Q: The target is the NusG-like N-terminal domain-containing protein from Pseudomonadota: MANPEITQELPWFVVQLRPHGLKRALDHLQRQNFPTFAPMYEKMIVRSGTSRQTHAPLFPGYLFVSFEHEKARWTSINSTRGVSRIISPTPLPKQLIGGIMARCDESGLLAPPATLAVGDEIRVISGPFAEIITTIETLPDQARIGVLIDLMGRKVRTSLPRDQIEKL

The starting design is a 71-residue minibinder: MSKALKVQFIAYSTKYQIYASGAASSKSWKKMAKKNLKKLKKEYEKELKKKPSKEVKEALEVIEEQLEILD

Structure prediction before any mutation:
């Protein structure tokens, strides 16, 4: 571990809830100072000709909990009210859980993919320009964006696939 | 293709990815992932009939592949 930004996030695990146990599990896990994540999404329900939005769990019956993988922590989580059990000793891959979190707002609600426009600020997430933050200069087609990247004091125009960027 | 369908694809395909990673390899999780992918398939099949596109066809291929692996 050579990164001076010491990893401060403990691994995340999938926890199965007891029936109707989400609120109780969140409350009791949070009282024990375990970070929790219960992603939601908004869906439209049409009922009697009336549309309304409601929030639904992305993973009904489950939530994610972050903790150091040790027996005392494992036991504490498994005995928490509203919790059935941690369902696997294998943690979520960091890229997977990080990707879900990045697509959610601070309340855990999954946002729709943003429409990209000229002027939007983006971050490059893969390829040789990974981690660079820049602004969309052109939208030459539906698959690519045109950006200016600062290389050693020079601004270089390049195009990137849309799947290599994220809107900030 | 609508933004709502793209969000649904991400949400339901992620359940498969979590299962495949081993982080949720229980029978309950597998059942949930399979149920969600079947629902996703139906929605994308409706979209393909309504407004055919390469993007929708490619997404359906991914969905069907994931369903096959879960069987």
């Amino acid at each position: 571990m050579a990164n001076p930004e010491i990893t401060q996030e403990l691994p995340w695990f999938v926890v199965q809830l007891r029936p109707h146990g989400l609120k109780r599990a969140l409350d009791h896990l949070q009282r024990q100072n375990f970070p929790t994540f219960a992603p939601m999404y908004e869906k439209m329900i049409v009922r009697s000709g009336t549309s309304r939005q409601t929030h639904a769990p992305l993973f009904p019956g489950y939530l994610f909990v972050s903790f150091e993988h040790e027996k005392a922590r494992w036991t504490s989580i498994n005995s928490t009210r509203g919790v059935s059990r941690i369902i696997s000793p294998t943690p979520l891959p960091k890229q997977l859980i990080g990707g879900i979190m990045a697509r959610c707002d601070e309340s855990g609600l999954l946002a729709p993919p943003a429409t990209l426009a000229v002027g939007d600020e983006i971050r490059v997430i893969s390829g040789p320009f990974a981690e660079i933050i820049t602004t969309i200069e052109t939208l030459p087609d539906q698959a690519r964006i045109g950006v200016l990247i600062d290389l050693m004091g020079r601004k270089v125009r390049t195009s990137l696939p849309r799947d290599q960027i994220e809107k900030l | 293709m609508s933004k709502a369908l793209k969000v649904q694809f991400i949400a339901y395909s992620t359940k498969y990815q979590i299962y495949a990673s081993g982080a949720a390899s229980s029978k309950s999780w597998k059942k949930m992932a399979k149920k969600n992918l079947k629902k996703l398939k139906k929605e994308y099949e409706k979209e393909l009939k309504k407004k055919p596109s390469k993007e929708v066809k490619e997404a359906l291929e991914v969905i069907e592949e994931q369903l096959e692996i879960l069987d």

A: All structures and binding effects here, however plausible, are computed predictions rather than measurements.

Q: Gln17, in the binder's first helix, rests against the target's Leu96. Would Gln17→Leu bind better or worse than the starting design?

A: Far worse, by prediction. No reliable binding pose emerges. Leucine would seem a natural partner for another leucine, so the original contact doesn't explain the loss.

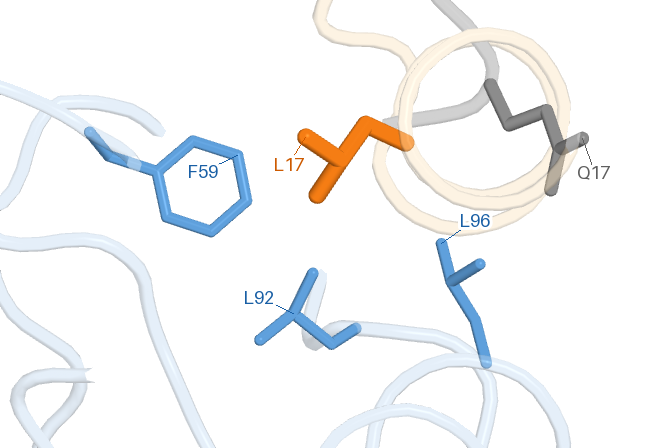
Gln17→Leu is overlaid on the earlier pose, with the old side chain gray, the new one orange, and target Phe59, Leu92 and Leu96 blue. The close-ups each come from a single predicted structure, whose polar contacts are dashed; the text follows the consensus of the predictions, so the two can differ.

Q: The binder's loop residue Gly22 makes a backbone hydrogen bond to target Ser88. Gain, loss or no change from Gly22→Tyr?

A: A large predicted loss. The candidate finds no convincing position on the target. Glycine allows backbone angles that other residues resist, and this loop may need them.

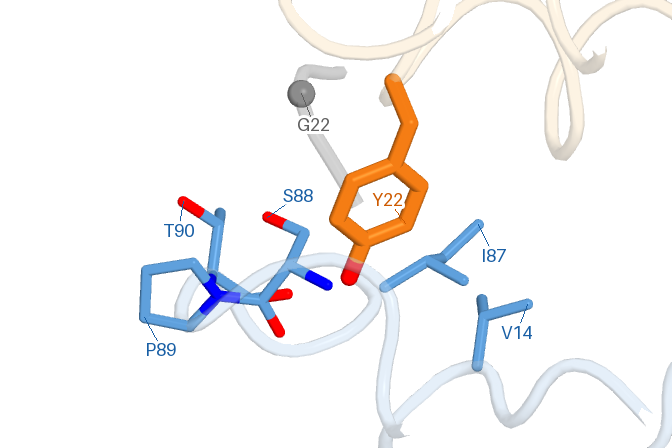
Gly22→Tyr is shown with target Ile87, Ser88 and Pro89.

Q: Binder Ser28, in the second helix, just grazes target Tyr62. Would Ser28→Asn be preferred over the incumbent?

A: No, the incumbent is expected to bind far better. The candidate's placement is uncertain, and so light an original contact offers little explanation.

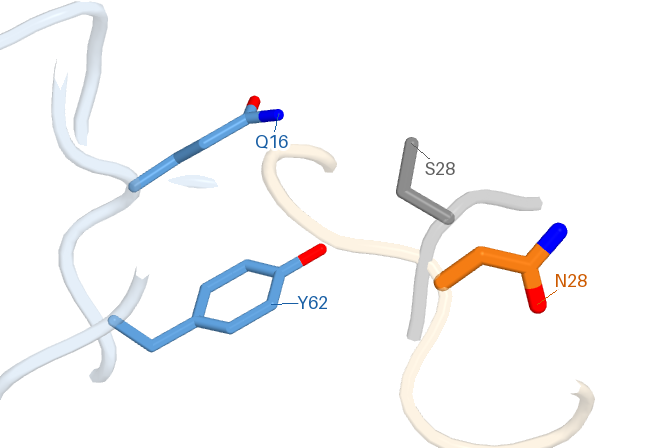
Ser28→Asn appears with target Gln16 and Tyr62.

Q: Val7, in the binder's first helix, lies against target Leu110 and Pro112. Would Val7→Ile bind better or worse?

A: Worse, as modelled. There is no dependable pose to inspect. Both side chains are branched and nonpolar, so the extra bulk may be the difficulty.

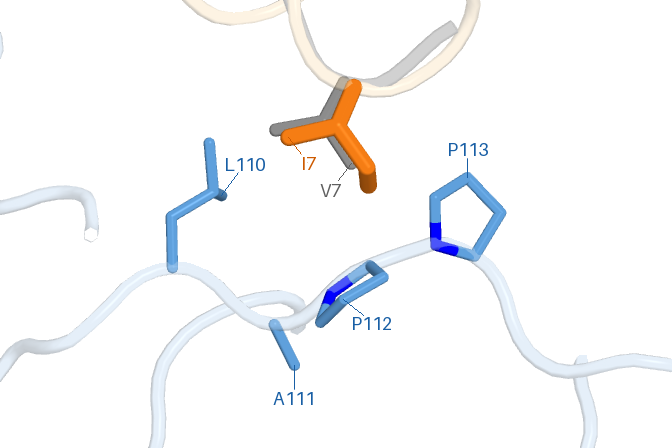
Val7→Ile is drawn with target Leu110, Pro112 and Pro113.

Q: Ala23, in the binder's loop, touches target Leu92. Is Ala23→Ser a gain, a loss or no change?

A: A large computed loss. The complex becomes poorly defined. A hydroxyl is costly to bury without a hydrogen-bond partner, and probably suits the leucine less well than alanine's methyl does.

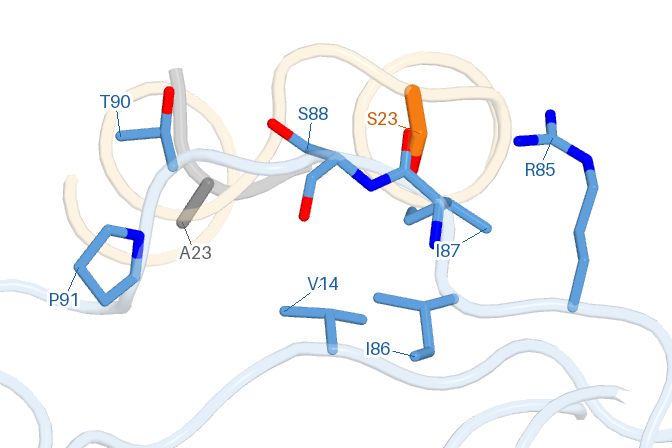
Ala23→Ser is shown with target Val14, Ile87 and Ser88.

Q: Binder Lys6, in the first helix, only brushes target Pro113. Would Lys6→Met be preferred for engaging the target?

A: No, the prediction strongly favors the incumbent. The candidate cannot be placed with confidence. It gives up a positive charge, but the marginal contact doesn't show why that should matter.

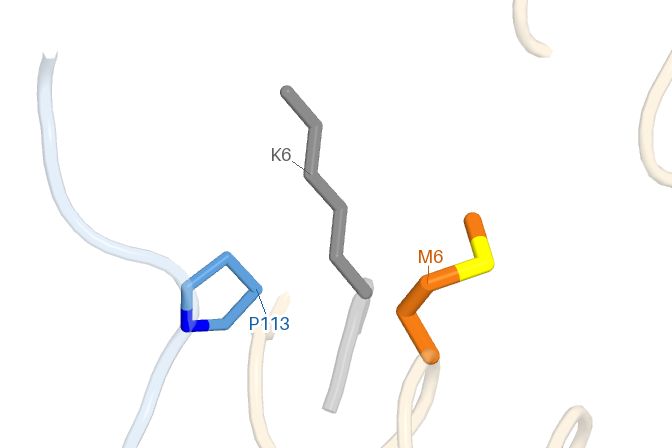
Lys6→Met appears with target Pro113.

Q: Back at binder Ala23, beside target Leu92, would Ala23→Thr bind better or worse than the incumbent?

A: Worse, though the predicted drop is smaller than with serine. The pose is again unresolved. The hydroxyl may be unwelcome in both cases, with threonine's methyl offering partial compensation.

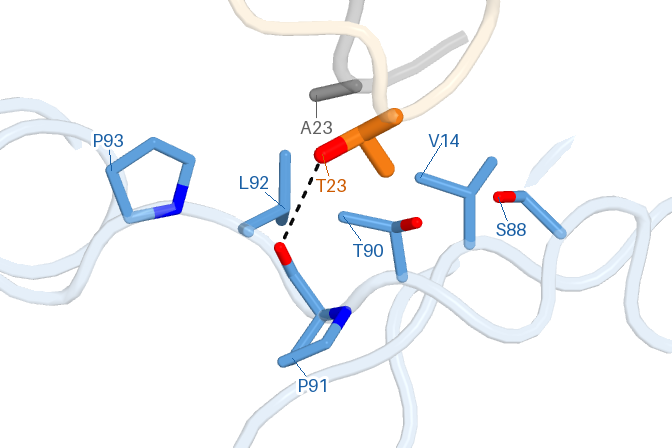
Ala23→Thr is drawn with target Pro91, Leu92 and Pro93.

Q: Tyr12, in the binder's first helix, has no consistent target contact. Gain, loss or no change from Tyr12→Phe?

A: A large modelled loss. No trustworthy pose results, and target contacts don't account for it. The missing hydroxyl might matter to the binder's own structure.

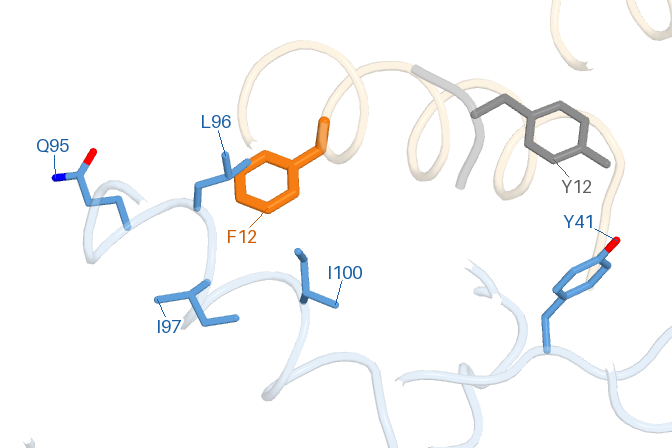
Tyr12→Phe is shown with target Tyr41, Leu96 and Ile100.

Q: Binder Ile69, in the third helix, also lacks a lasting contact with the target. Would Ile69→Glu be preferred over the incumbent?

A: Yes, it is predicted to bind far better, and it becomes the incumbent. Glu69 makes no regular target contact either, so any benefit is presumably indirect. A charged, helix-friendly residue may suit this spot near the chain's end better than a greasy one.

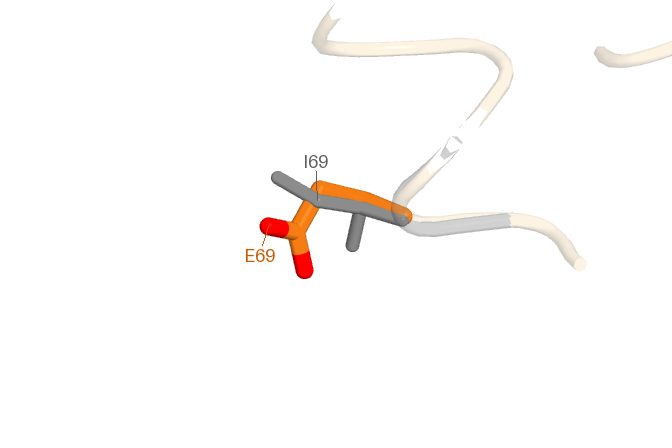
Ile69→Glu is shown with the old binder laid onto the new pose and no target residue near enough to draw.

Q: With Glu69 carried forward, binder Ser21, at the end of the first helix, sits against target Pro93. Would Ser21→Asp bind better or worse?

A: Far worse, according to the prediction. The candidate has no well-defined pose. Proline's nonpolar ring offers nothing to a carboxylate, and space there may also be tight.

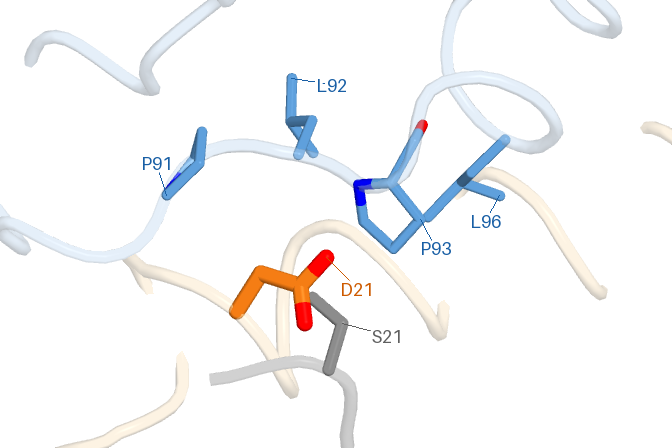
Ser21→Asp appears with target Leu92, Pro93 and Leu96.

Q: Ile18, in the binder's first helix, nestles among target Phe59, Phe64 and Leu92. Does Ile18→Phe bring a gain, a loss or no change?

A: A large predicted loss. Phe18 keeps those partners and adds target Leu96, but the binder shifts, and its Thr14 loses contact with target Ile100. The ring probably overfills this hydrophobic patch, gaining a local contact at the expense of the overall fit.

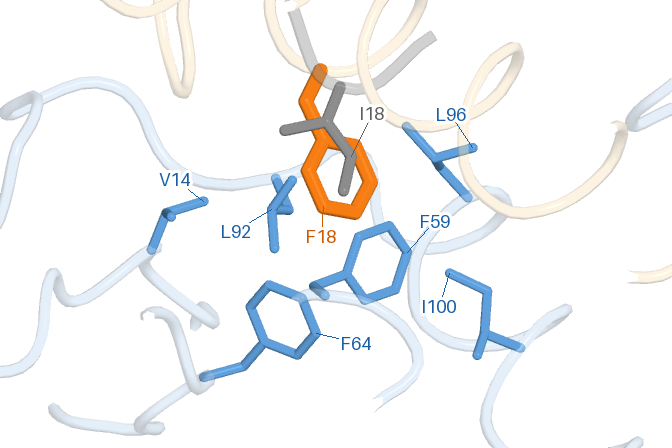
Ile18→Phe is drawn with target Phe59, Phe64, Leu92 and Leu96.

Q: Would Ser21→Thr, where the binder's serine meets target Pro93, be preferred over the incumbent?

A: No, the incumbent is computed to bind far better. No credible arrangement emerges. Since neutral threonine suffers as aspartate does, size or backbone preference may matter more than charge at this helix end.

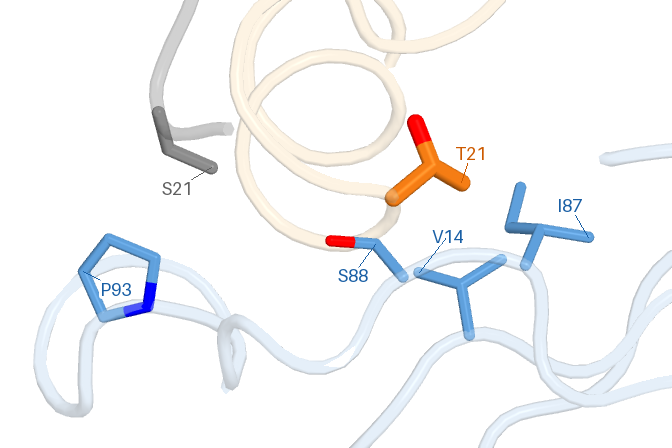
Ser21→Thr is shown with target Ile87, Ser88 and Pro93.

Q: Glu58, in the binder's third helix, makes no sustained target contact. Would Glu58→Asp bind better or worse?

A: Neither; predicted binding is about the same, and the incumbent keeps Glu58. Asp58 likewise has no regular partner on the target. Shortening a side chain outside the interface while keeping its charge plausibly changes little.

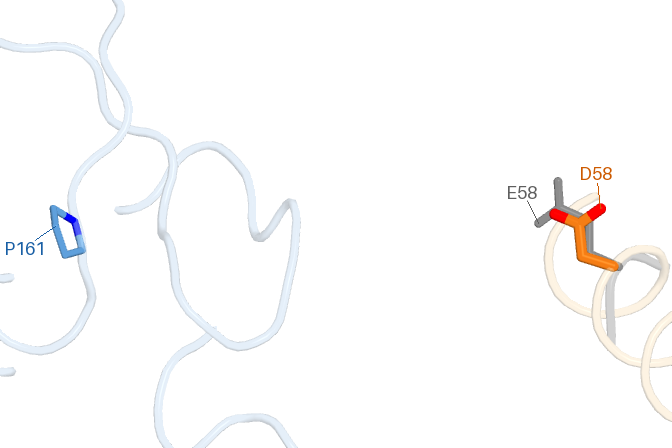
Glu58→Asp appears with target Pro161.

Q: Binder Gly22 hydrogen-bonds through its backbone to target Ser88. Gain, loss or no change from Gly22→Lys?

A: A large loss is expected. The binding geometry becomes uncertain. A flexible, charged side chain fares as poorly as tyrosine's ring, which suggests that losing glycine is the shared problem.

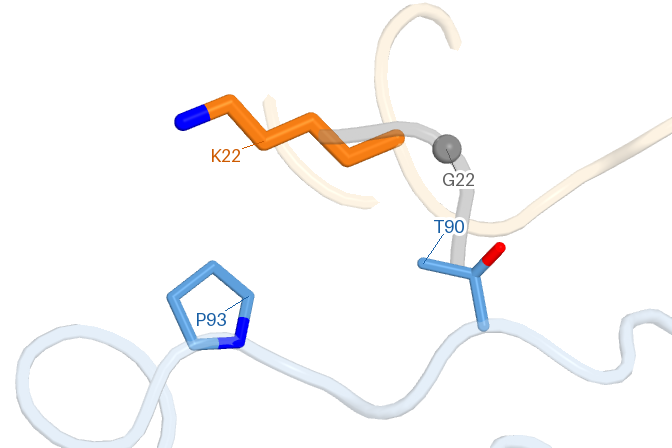
Gly22→Lys is drawn with target Thr90 and Pro93.

Q: At that same link to target Ser88, would Gly22→Thr be preferred over the incumbent?

A: No, modelled binding is far better for the incumbent. This candidate also lacks a clear pose. Aromatic, charged and small polar replacements all suffer, consistent with a loop that needs glycine's backbone freedom or has no room for a side chain.

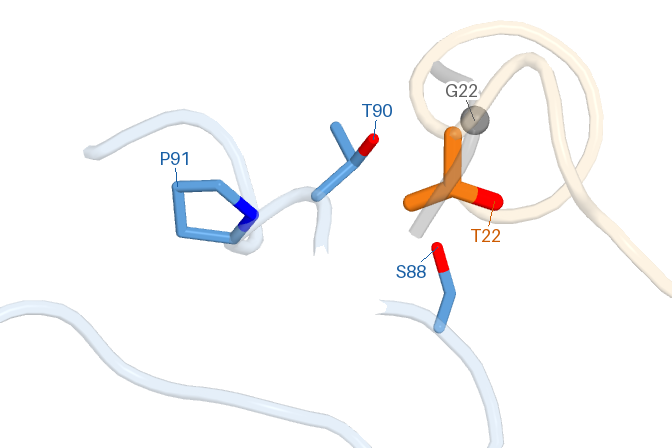
Gly22→Thr is shown with target Ser88, Thr90 and Pro91.

Q: Ala11, in the binder's first helix, touches target Leu58. Would Ala11→Arg bind better or worse than the incumbent?

A: Better, by prediction, and the mutation joins Glu69 in a new incumbent. Arg11 lies against target Tyr41 and Leu58, and hydrogen-bonds to Tyr41 and to the backbone of Leu58. Its long hydrocarbon stem probably preserves the nonpolar contact while its tip finds polar partners beyond alanine's reach.

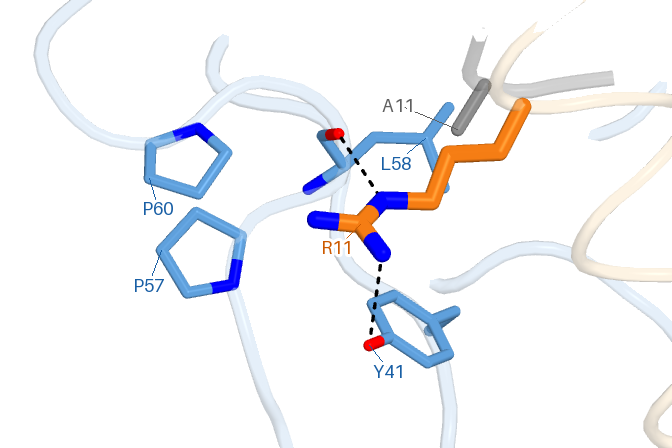
Ala11→Arg appears with target Tyr41, Pro57, Leu58 and Pro60.

Q: With Arg11 and Glu69 in place, binder Ala23 still touches target Leu92. Gain, loss or no change from Ala23→Ser in this setting?

A: Again a large predicted loss. The candidate has no secure placement. The gains elsewhere apparently cannot offset a polar group at this nonpolar contact.

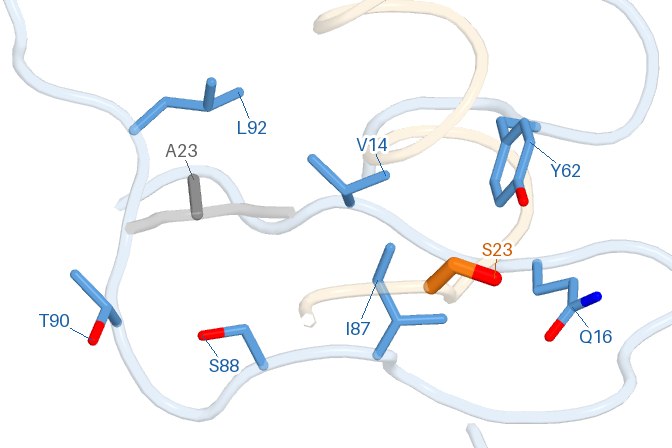
Ala23→Ser is drawn with target Val14, Ile87, Ser88 and Leu92.

Q: Binder Ile18 contacts target Phe59, Phe64 and Leu92. Would Ile18→Ala be preferred for engaging the target?

A: No, the incumbent is expected to bind far better. No firm pose is found. Alanine probably leaves the hydrophobic patch underfilled, just as phenylalanine seems to crowd it.

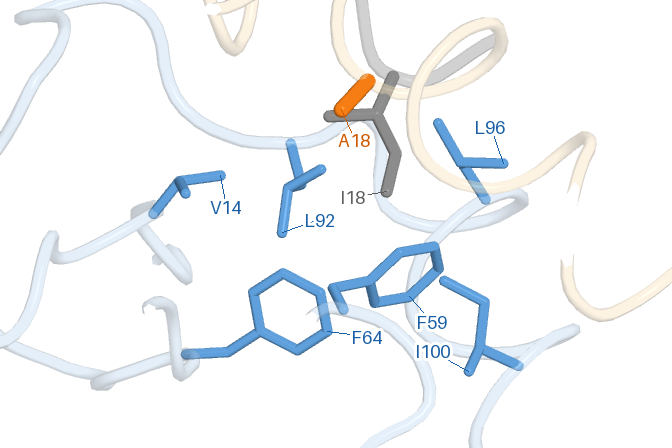
Ile18→Ala is shown with target Phe59, Phe64 and Leu92.

Q: Which design comes out best overall?

A: The one carrying Ala11→Arg + Ile69→Glu, which is predicted to bind far better than the start and has a confidently modelled interface.

Its sequence is: MSKALKVQFIRYSTKYQIYASGAASSKSWKKMAKKNLKKLKKEYEKELKKKPSKEVKEALEVIEEQLEELD

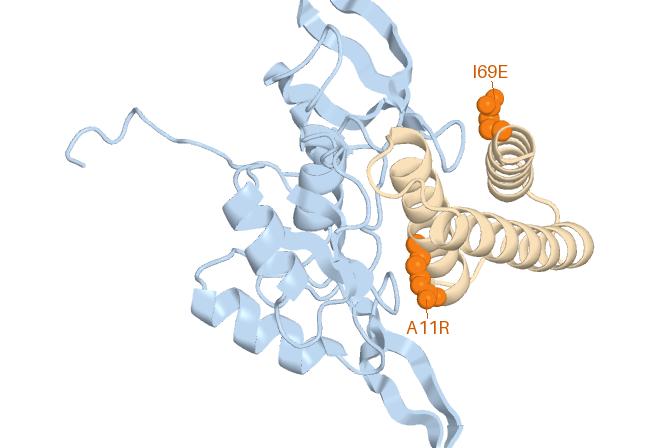
The whole final complex shows the target in pale blue and the binder in pale orange, with the side chains from Ala11→Arg + Ile69→Glu as orange spheres.

Q: What does this target want from a binder?

A: The predictions favor a closely fitted, largely nonpolar interface. Binder Ile18 sits against target Phe59, Phe64 and Leu92, where a medium-sized hydrophobic side chain does better than a larger or smaller one. Binder position 7, against target Tyr41 and Leu110 in the final design, favors valine over isoleucine. At binder position 11, arginine's reach and hydrogen bonds to target Tyr41 and Leu58 are favored over alanine.

Around the binder's loop, the predictions favor small residues: Ser21 against target Pro93, Gly22 bonded to target Ser88, and nonpolar Ala23 against target Leu92. Gln17 is preferred to leucine beside target Leu96. The binder's Trp29 covers target Val14, Phe59 and Tyr62, and its Ile10, Thr14, Lys15 and Ala24 also make contacts, though no candidate tests these positions.

The predictions argue against enlarging or adding polarity to the small residues around the loop, and against resizing Ile18. They also caution against assuming that binder positions with little or no target contact are free to change. Position 58 accepts either acidic residue, but Lys6, Tyr12 and Ser28 are all strongly favored over the replacements tried, as is glutamate over isoleucine at position 69.